# Mutating a minibinder against a HEPN domain-containing protein

The target is a HEPN domain-containing protein from Candidatus Hakubella thermalkaliphila.

Target sequence: MKYEKEIKIIREKARENLASAELLLNEGFYDSAVSRAYYAMFYMAEAILLTKELTFSKHSAVIAAFGHHFAKANVLPKELHQHLREAFEKRQKGDYEFLIKIDQAEATDILEKAKKFFEKTEEYLLGEGYDVSDR

Starting binder sequence: QEEFSSEEDEELYIFFKNFLEIAMEIFKELGLDEEDILYFLEFMAEILTSEEFKIFLKAYDEIQ

Predicted structure:
Amino acid sequence: MKYEKEIKIIREKARENLASAELLLNEGFYDSAVSRAYYAMFYMAEAILLTKELTFSKHSAVIAAFGHHFAKANVLPKELHQHLREAFEKRQKGDYEFLIKIDQAEATDILEKAKKFFEKTEEYLLGEGYDVSDR
Amino acid sequence: QEEFSSEEDEELYIFFKNFLEIAMEIFKELGLDEEDILYFLEFMAEILTSEEFKIFLKAYDEIQ
């Protein structure tokens, strides 16, 4: 499969970010947990776009391309695009909004969405024949 | 340069690039952030054809 090695590497980065998000959530670092959860989703979006030979340098371009090629086209559930964009927005606010803080409930919600995003995008990759497993 | 399938696509790319350079300066002056720009991109995805949007997004990704 074209780009299979790259897709496998990116999927592993996403998995590591998802694991990190859970640890940070458990330790009460909610802004950091949301940031890691976002990157887990973002990397899976990059991986799945590679199946269409698409790469982008800007985060907003990746998110828009994912929405267009996978959500709008009904290839994946539309809520995945919605969840990715929500995480993108909350990551930004956690960095700069001193009057708005990410609490445990928000971080937990984003982490659960990231887990679903990872599962659904991994299922797509496997169903298309990409070997993204360790074995 | 040779990233496009036809000269028509290259002309459209140049048009989108020029348009986007102006639009991004206006958005910066208005104080729009990355989330607002994402809404704009998604709006363009609804009004452009799939092939036009691919070219548009490439132009967007390559401007400063």

All structures and binding outcomes here are computed predictions, not measurements.

## 1. E35Y

Does E35Y improve affinity for the target? Glu35, on the binder's second helix, rests against the target's Phe88, Glu89 and Gln92.

Yes, predicted affinity improves. Tyr35 stays against Phe88 and Glu89 but leaves Gln92, and binder Leu38 loses touch with target Arg85. An aromatic ring probably suits Phe88, and removing a negative charge beside Glu89 may also help. This variant becomes the parent, the design on which new mutations are made.

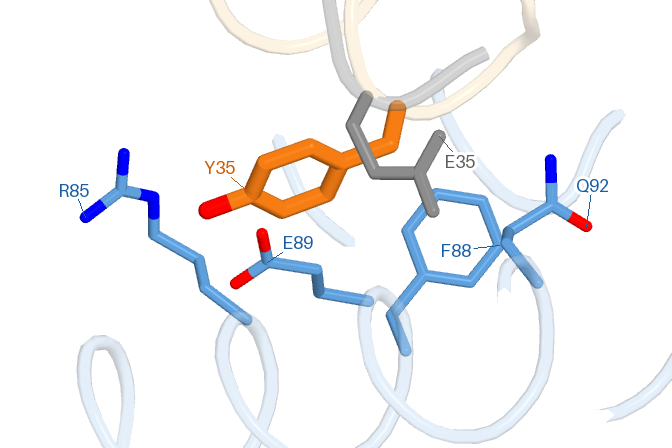
E35Y, with the old side chain in gray, the new one in orange, and target residues Arg85, Phe88, Glu89 and Gln92 in blue. Throughout, dashed lines are the polar contacts of just the one model drawn; the text counts only contacts that most of the models share.

## 2. L41Y

How does L41Y affect recognition of the target? Binder Leu41, also on helix 2, lies against the target's Ser60 and Ala64.

Predicted recognition suffers badly. The variant cannot be placed reliably on the target, so its contacts are unknown. Those small target residues may let the helices approach too closely for a tyrosine ring to fit.

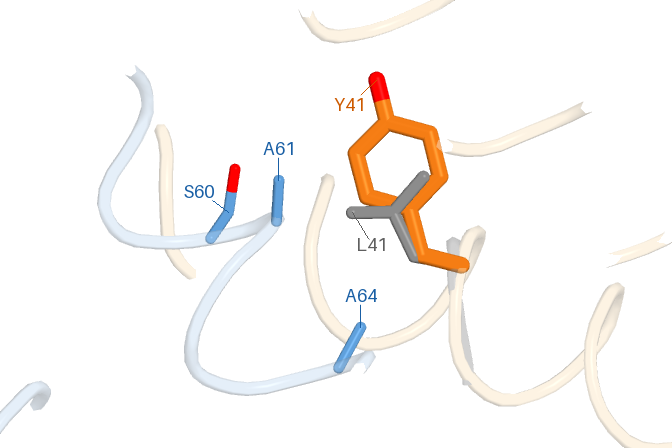
L41Y beside target residues Ser60, Ala61 and Ala64.

## 3. E34D

Does binding go down after E34D? In the parent, Glu34 on helix 2 hydrogen-bonds to the target's His59 and Ser60 backbone and to the Ser60 side chain, and leans on Ser60 and Phe88.

No, predicted binding stays about level, and the parent is kept. The shorter Asp34 retains only the Phe88 contact, while binder Leu38 regains target Arg85. The hydrogen bonds appear dispensable, at least while the residue stays acidic.

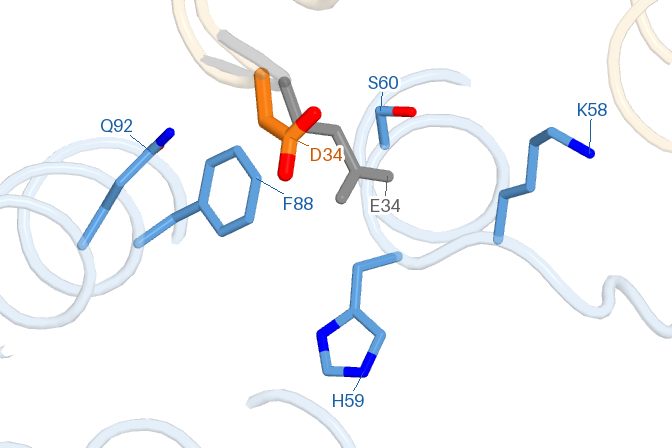
E34D with target residues His59, Ser60 and Phe88.

## 4. D61Q

Is D61Q worth pursuing? Asp61, on binder helix 3, touches the target's Phe56, Ser57 and Ala61. It hydrogen-bonds to the backbone of Ser57 and Lys58 and to the Ser57 side chain.

No, it is predicted to bind far worse, and no trustworthy bound structure emerges. A short carboxylate is well suited to backbone NH groups in a loop, and the longer, neutral glutamine probably cannot reproduce that fit.

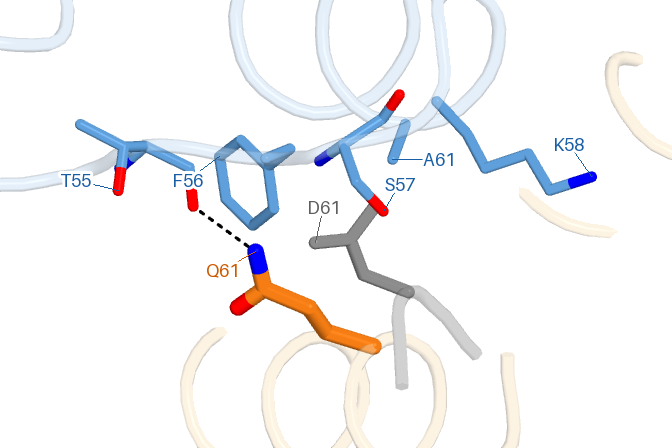
D61Q beside target residues Phe56, Ser57, Lys58 and Ala61.

## 5. S50T

Does S50T improve binding, or is it a liability? Binder Ser50, on helix 3, forms a hydrogen bond with target His68.

It is a predicted liability. Thr50 keeps that bond, although binder Asp61 loses contact with target Ala61. The added methyl group might nudge the helix, but the contacts offer no clear explanation.

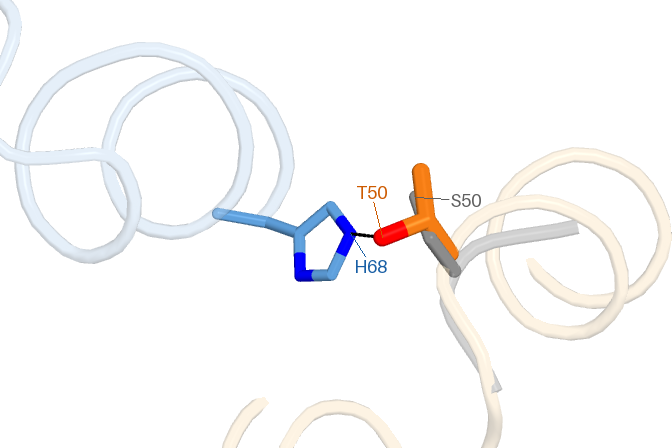
S50T next to target His68.

## 6. E46S

Which way does E46S shift affinity? Glu46, on binder helix 2, only grazes target Lys72.

Neither way: predicted affinity is about unchanged, so the parent stays. Ser46 is just as marginal a partner for Lys72, which suggests that a negative charge at this position contributes little.

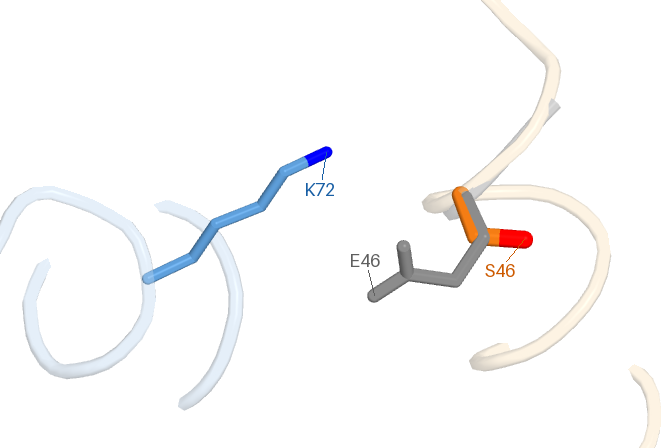
E46S near target Lys72.

## 7. F53D

Does F53D raise affinity? Binder Phe53, on helix 3, sits against target His68.

No, predicted affinity drops. Asp53 still touches His68, binder Ala45 gains contact with it, and binder Lys54 reaches target Leu54. However, binder Ser50 loses its bond to His68, and binder Leu57 and Asp61 both leave target Ala61. The phenyl ring may help seat helix 3 in a way that a small, charged group cannot.

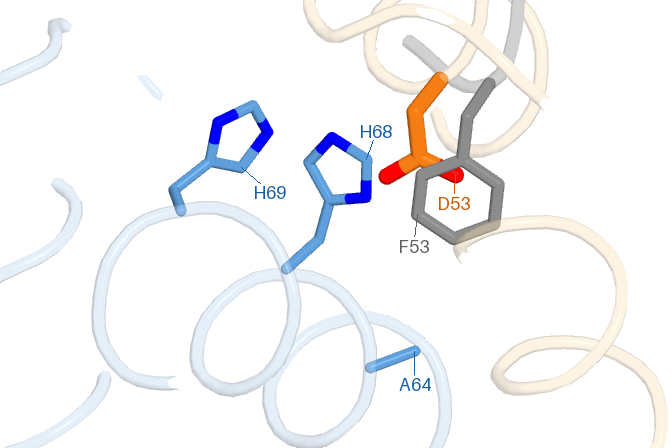
F53D with target residues Ala64, His68 and His69.

## 8. I63F

What does I63F do to recognition? Binder Ile63, in the loop at the end of the chain, hydrogen-bonds through its backbone to target Lys58.

Modelled recognition looks essentially the same, and the mutation is left behind. Phe63 makes the same backbone bond, which presumably depends little on the side chain.

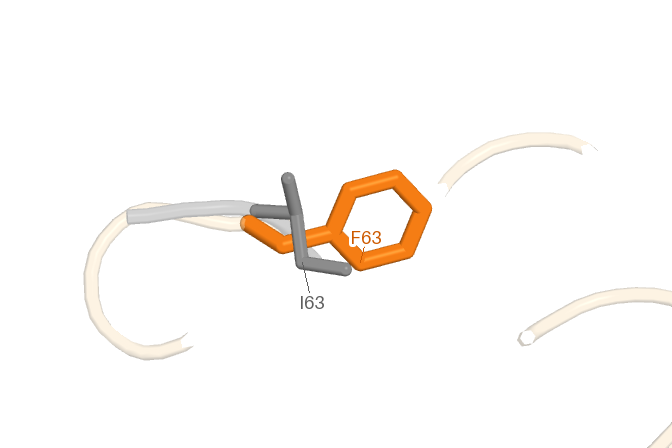
I63F, with no target residue close enough to be drawn.

## 9. I63W

Does binding fall with I63W? This puts a still larger ring in place of binder Ile63, whose only contact is that backbone bond to target Lys58.

No, computed binding holds roughly steady, and the parent keeps its isoleucine. Trp63 preserves the bond and adds nothing, so the extra bulk seems to find no target surface to cover.

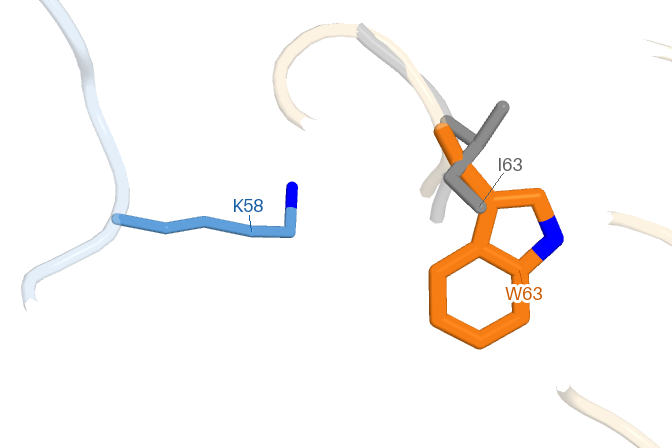
I63W near target Lys58.

## 10. L41M

Is L41M worth taking further? It replaces binder Leu41, which covers target Ser60 and Ala64, with an unbranched hydrophobic residue.

No, it is expected to bind worse. Met41 loses Ser60 and only brushes Ala64, although binder Tyr60 now settles against Ser60. Leucine's compact, branched shape probably fills this space better than either a flexible chain or a bulky ring.

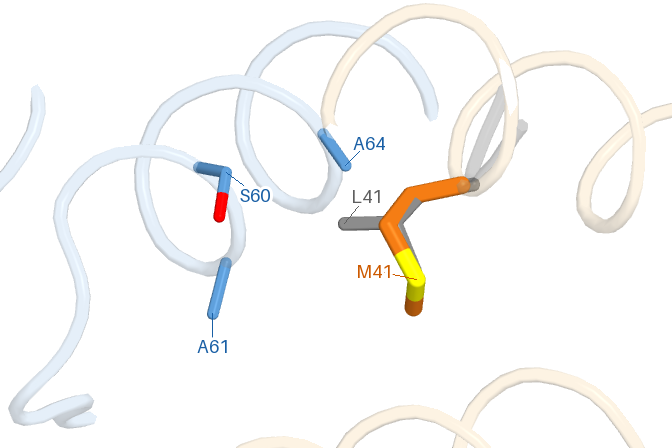
L41M facing target residues Ser60, Ala61 and Ala64.

## 11. E42A

Is E42A a help or a liability? Glu42, on binder helix 2, lies against the target's His81 and Arg85, with a hydrogen bond to the first and a salt bridge to the second.

It is predicted to be a serious liability. Ala42 makes no lasting contact, and binder Leu38 loses target Ala64. A new hydrogen bond from binder Tyr35 to target Glu89 does not make up the difference. Alanine is probably too short to reach across.

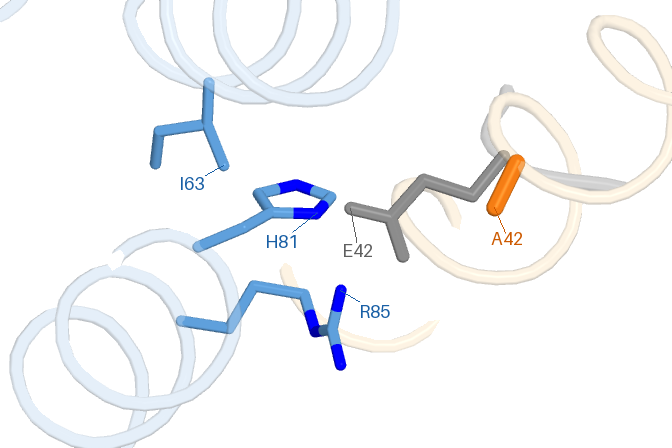
E42A with target residues Ile63, His81 and Arg85.

## 12. Y60L

In which direction does Y60L move affinity? Binder Tyr60, on helix 3, touches the target's Lys58 and Ala61, hydrogen-bonds to Ser60, and bonds through its backbone to Lys58.

Predicted affinity moves sharply downward, and the binder's position on the target becomes uncertain. Leucine has neither the broad ring nor the hydroxyl, and either loss could be responsible.

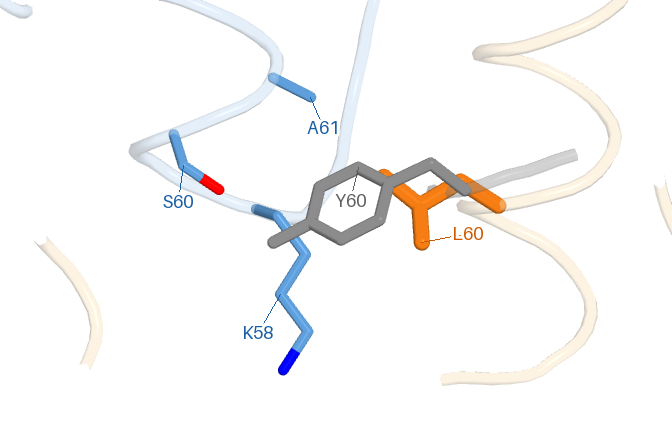
Y60L beside target residues Lys58, Ser60 and Ala61.

## 13. E42L

Does E42L improve affinity? Here a leucine replaces the binder glutamate that engages target His81 and Arg85.

No, predicted affinity is about steady, and the parent keeps Glu42. Leu42 gives up both partners but meets target Ala64, while binder Leu38 regains Arg85. Hydrophobic packing can apparently stand in for the polar bonds, so the salt bridge itself seems optional.

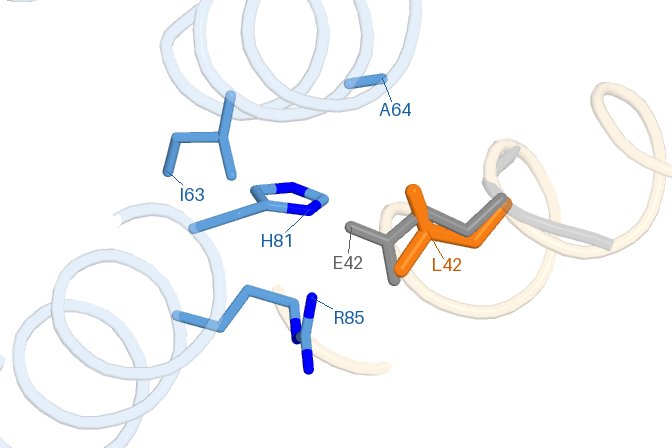
E42L among target residues Ile63, Ala64, His81 and Arg85.

## 14. Y39H

How does recognition respond to Y39H? In the parent, Tyr39 on helix 2 makes only glancing contact with target Arg85.

Predicted recognition is much the same, so the mutation is not adopted. His39 forms a hydrogen bond with Arg85, but this may gain little over the bonds both groups could make with water.

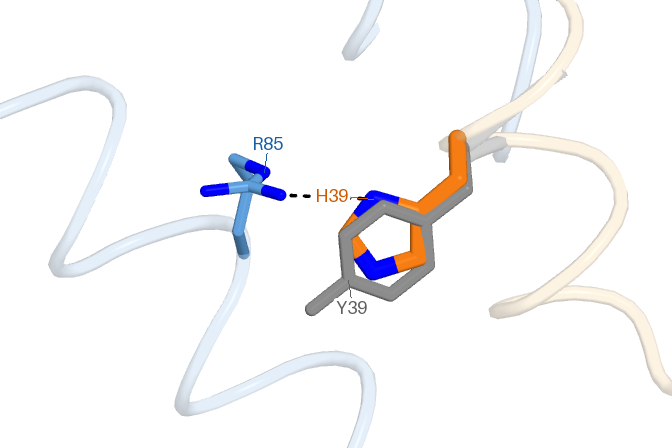
Y39H next to target Arg85.

## 15. F53H

Does binding weaken after F53H? The mutation swaps binder Phe53, which rests on target His68, for a smaller, polar ring.

Yes, predicted binding falls steeply. His53 still meets His68, and the binder's Glu42, Ala45 and Lys54 gain contacts with the target's Ala64, His68 and Leu54, respectively. As with F53D, binder Leu57 and Asp61 lose target Ala61. Both results suggest a need for a nonpolar ring, though the contacts do not explain why histidine costs more than aspartate.

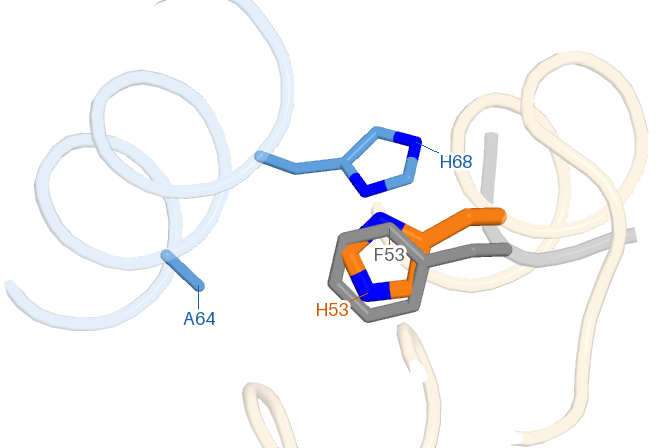
F53H with target residues Ala64 and His68.

## 16. E34M

Is E34M worth pursuing for binding? Binder Glu34 hydrogen-bonds to the target's His59 and Ser60 and lies against Ser60 and Phe88.

No, it is modelled to bind worse. Met34 keeps only Phe88, which binder Tyr35 no longer touches. Aspartate sheds the same hydrogen bonds without a penalty, so the likelier causes are the missing negative charge or the disturbance to Tyr35.

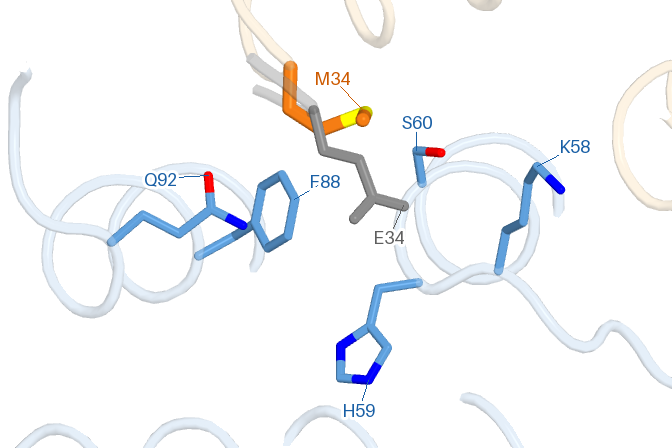
E34M beside target residues His59, Ser60 and Phe88.

## 17. E42H

Does E42H strengthen binding, or is it a liability? It places an imidazole ring where binder Glu42 bonds to target His81 and Arg85.

It is a major predicted liability. Like alanine, His42 finds no stable partner on the target. It seems to supply neither glutamate's attraction to Arg85 nor leucine's fit against Ala64.

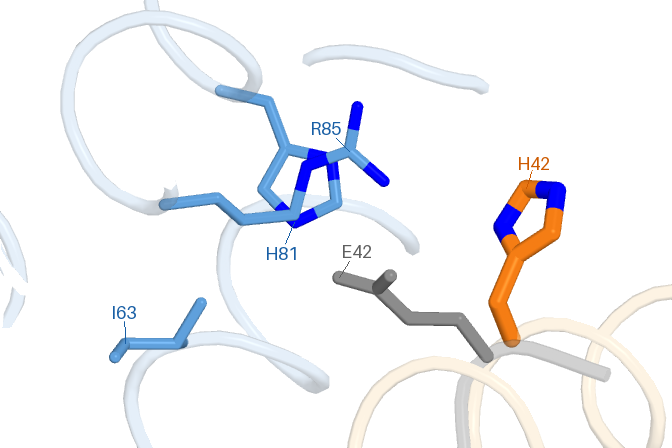
E42H facing target residues Ile63, His81 and Arg85.

## 18. A45D

Which way does affinity go with A45D? Ala45, on binder helix 2, meets the target only through a backbone hydrogen bond to Lys72.

Upward: predicted affinity rises, and this variant becomes the parent. Asp45 keeps the backbone bond, adds a salt bridge with Lys72, and both touches and hydrogen-bonds to target His68. The gain probably comes from placing a carboxylate within reach of both side chains, which the neighboring binder Glu46 does not manage.

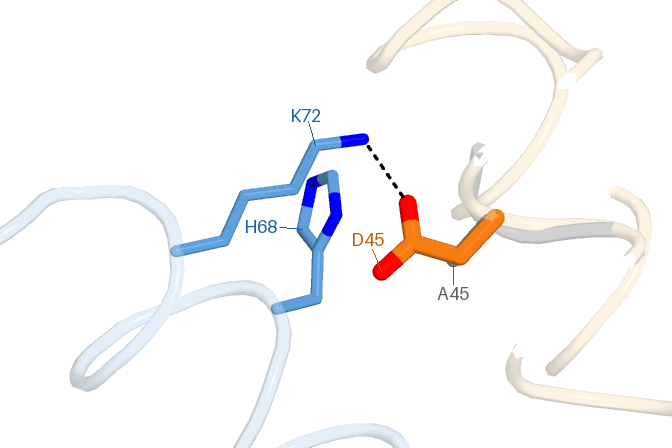
A45D with target residues His68 and Lys72.

## What this target wants from a binder

The best design carries E35Y/A45D. It is predicted to bind far better than the starting design, and its interface is modelled with confidence.

Final binder sequence: QEEFSSEEDEELYIFFKNFLEIAMEIFKELGLDEYDILYFLEFMDEILTSEEFKIFLKAYDEIQ

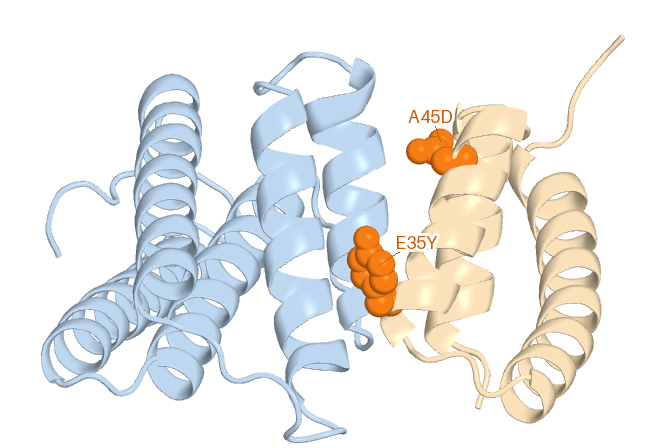
The final complex, with the target in pale blue, the binder in pale orange and the E35Y/A45D side chains as orange spheres.

On binder helix 2, the predictions favor tyrosine at 35, against target Phe88 and Glu89, and aspartate at 45, facing target His68 and Lys72. Between them, position 41 prefers leucine over the target's small Ser60 and Ala64. Position 42 appears to need a side chain that engages the target, either glutamate at His81 and Arg85 or leucine at Ala64. Either acidic residue serves at 34.

On helix 3, they favor keeping Phe53 against target His68, and Tyr60 and Asp61 along the target stretch from Phe56 to Ala61. Serine is preferred to threonine at 50. Binder Leu38 and Leu57 also sit well within the interface, though no variant tests them.

The changes predicted to hurt are tyrosine or methionine at 41, alanine or histidine at 42, aspartate or histidine at 53, methionine at 34, threonine at 50, leucine at 60 and glutamine at 61. Binder positions 39, 46 and 63, whose side chains have little or no hold on the target in the parent, tolerate the substitutions tried but offer no predicted gain.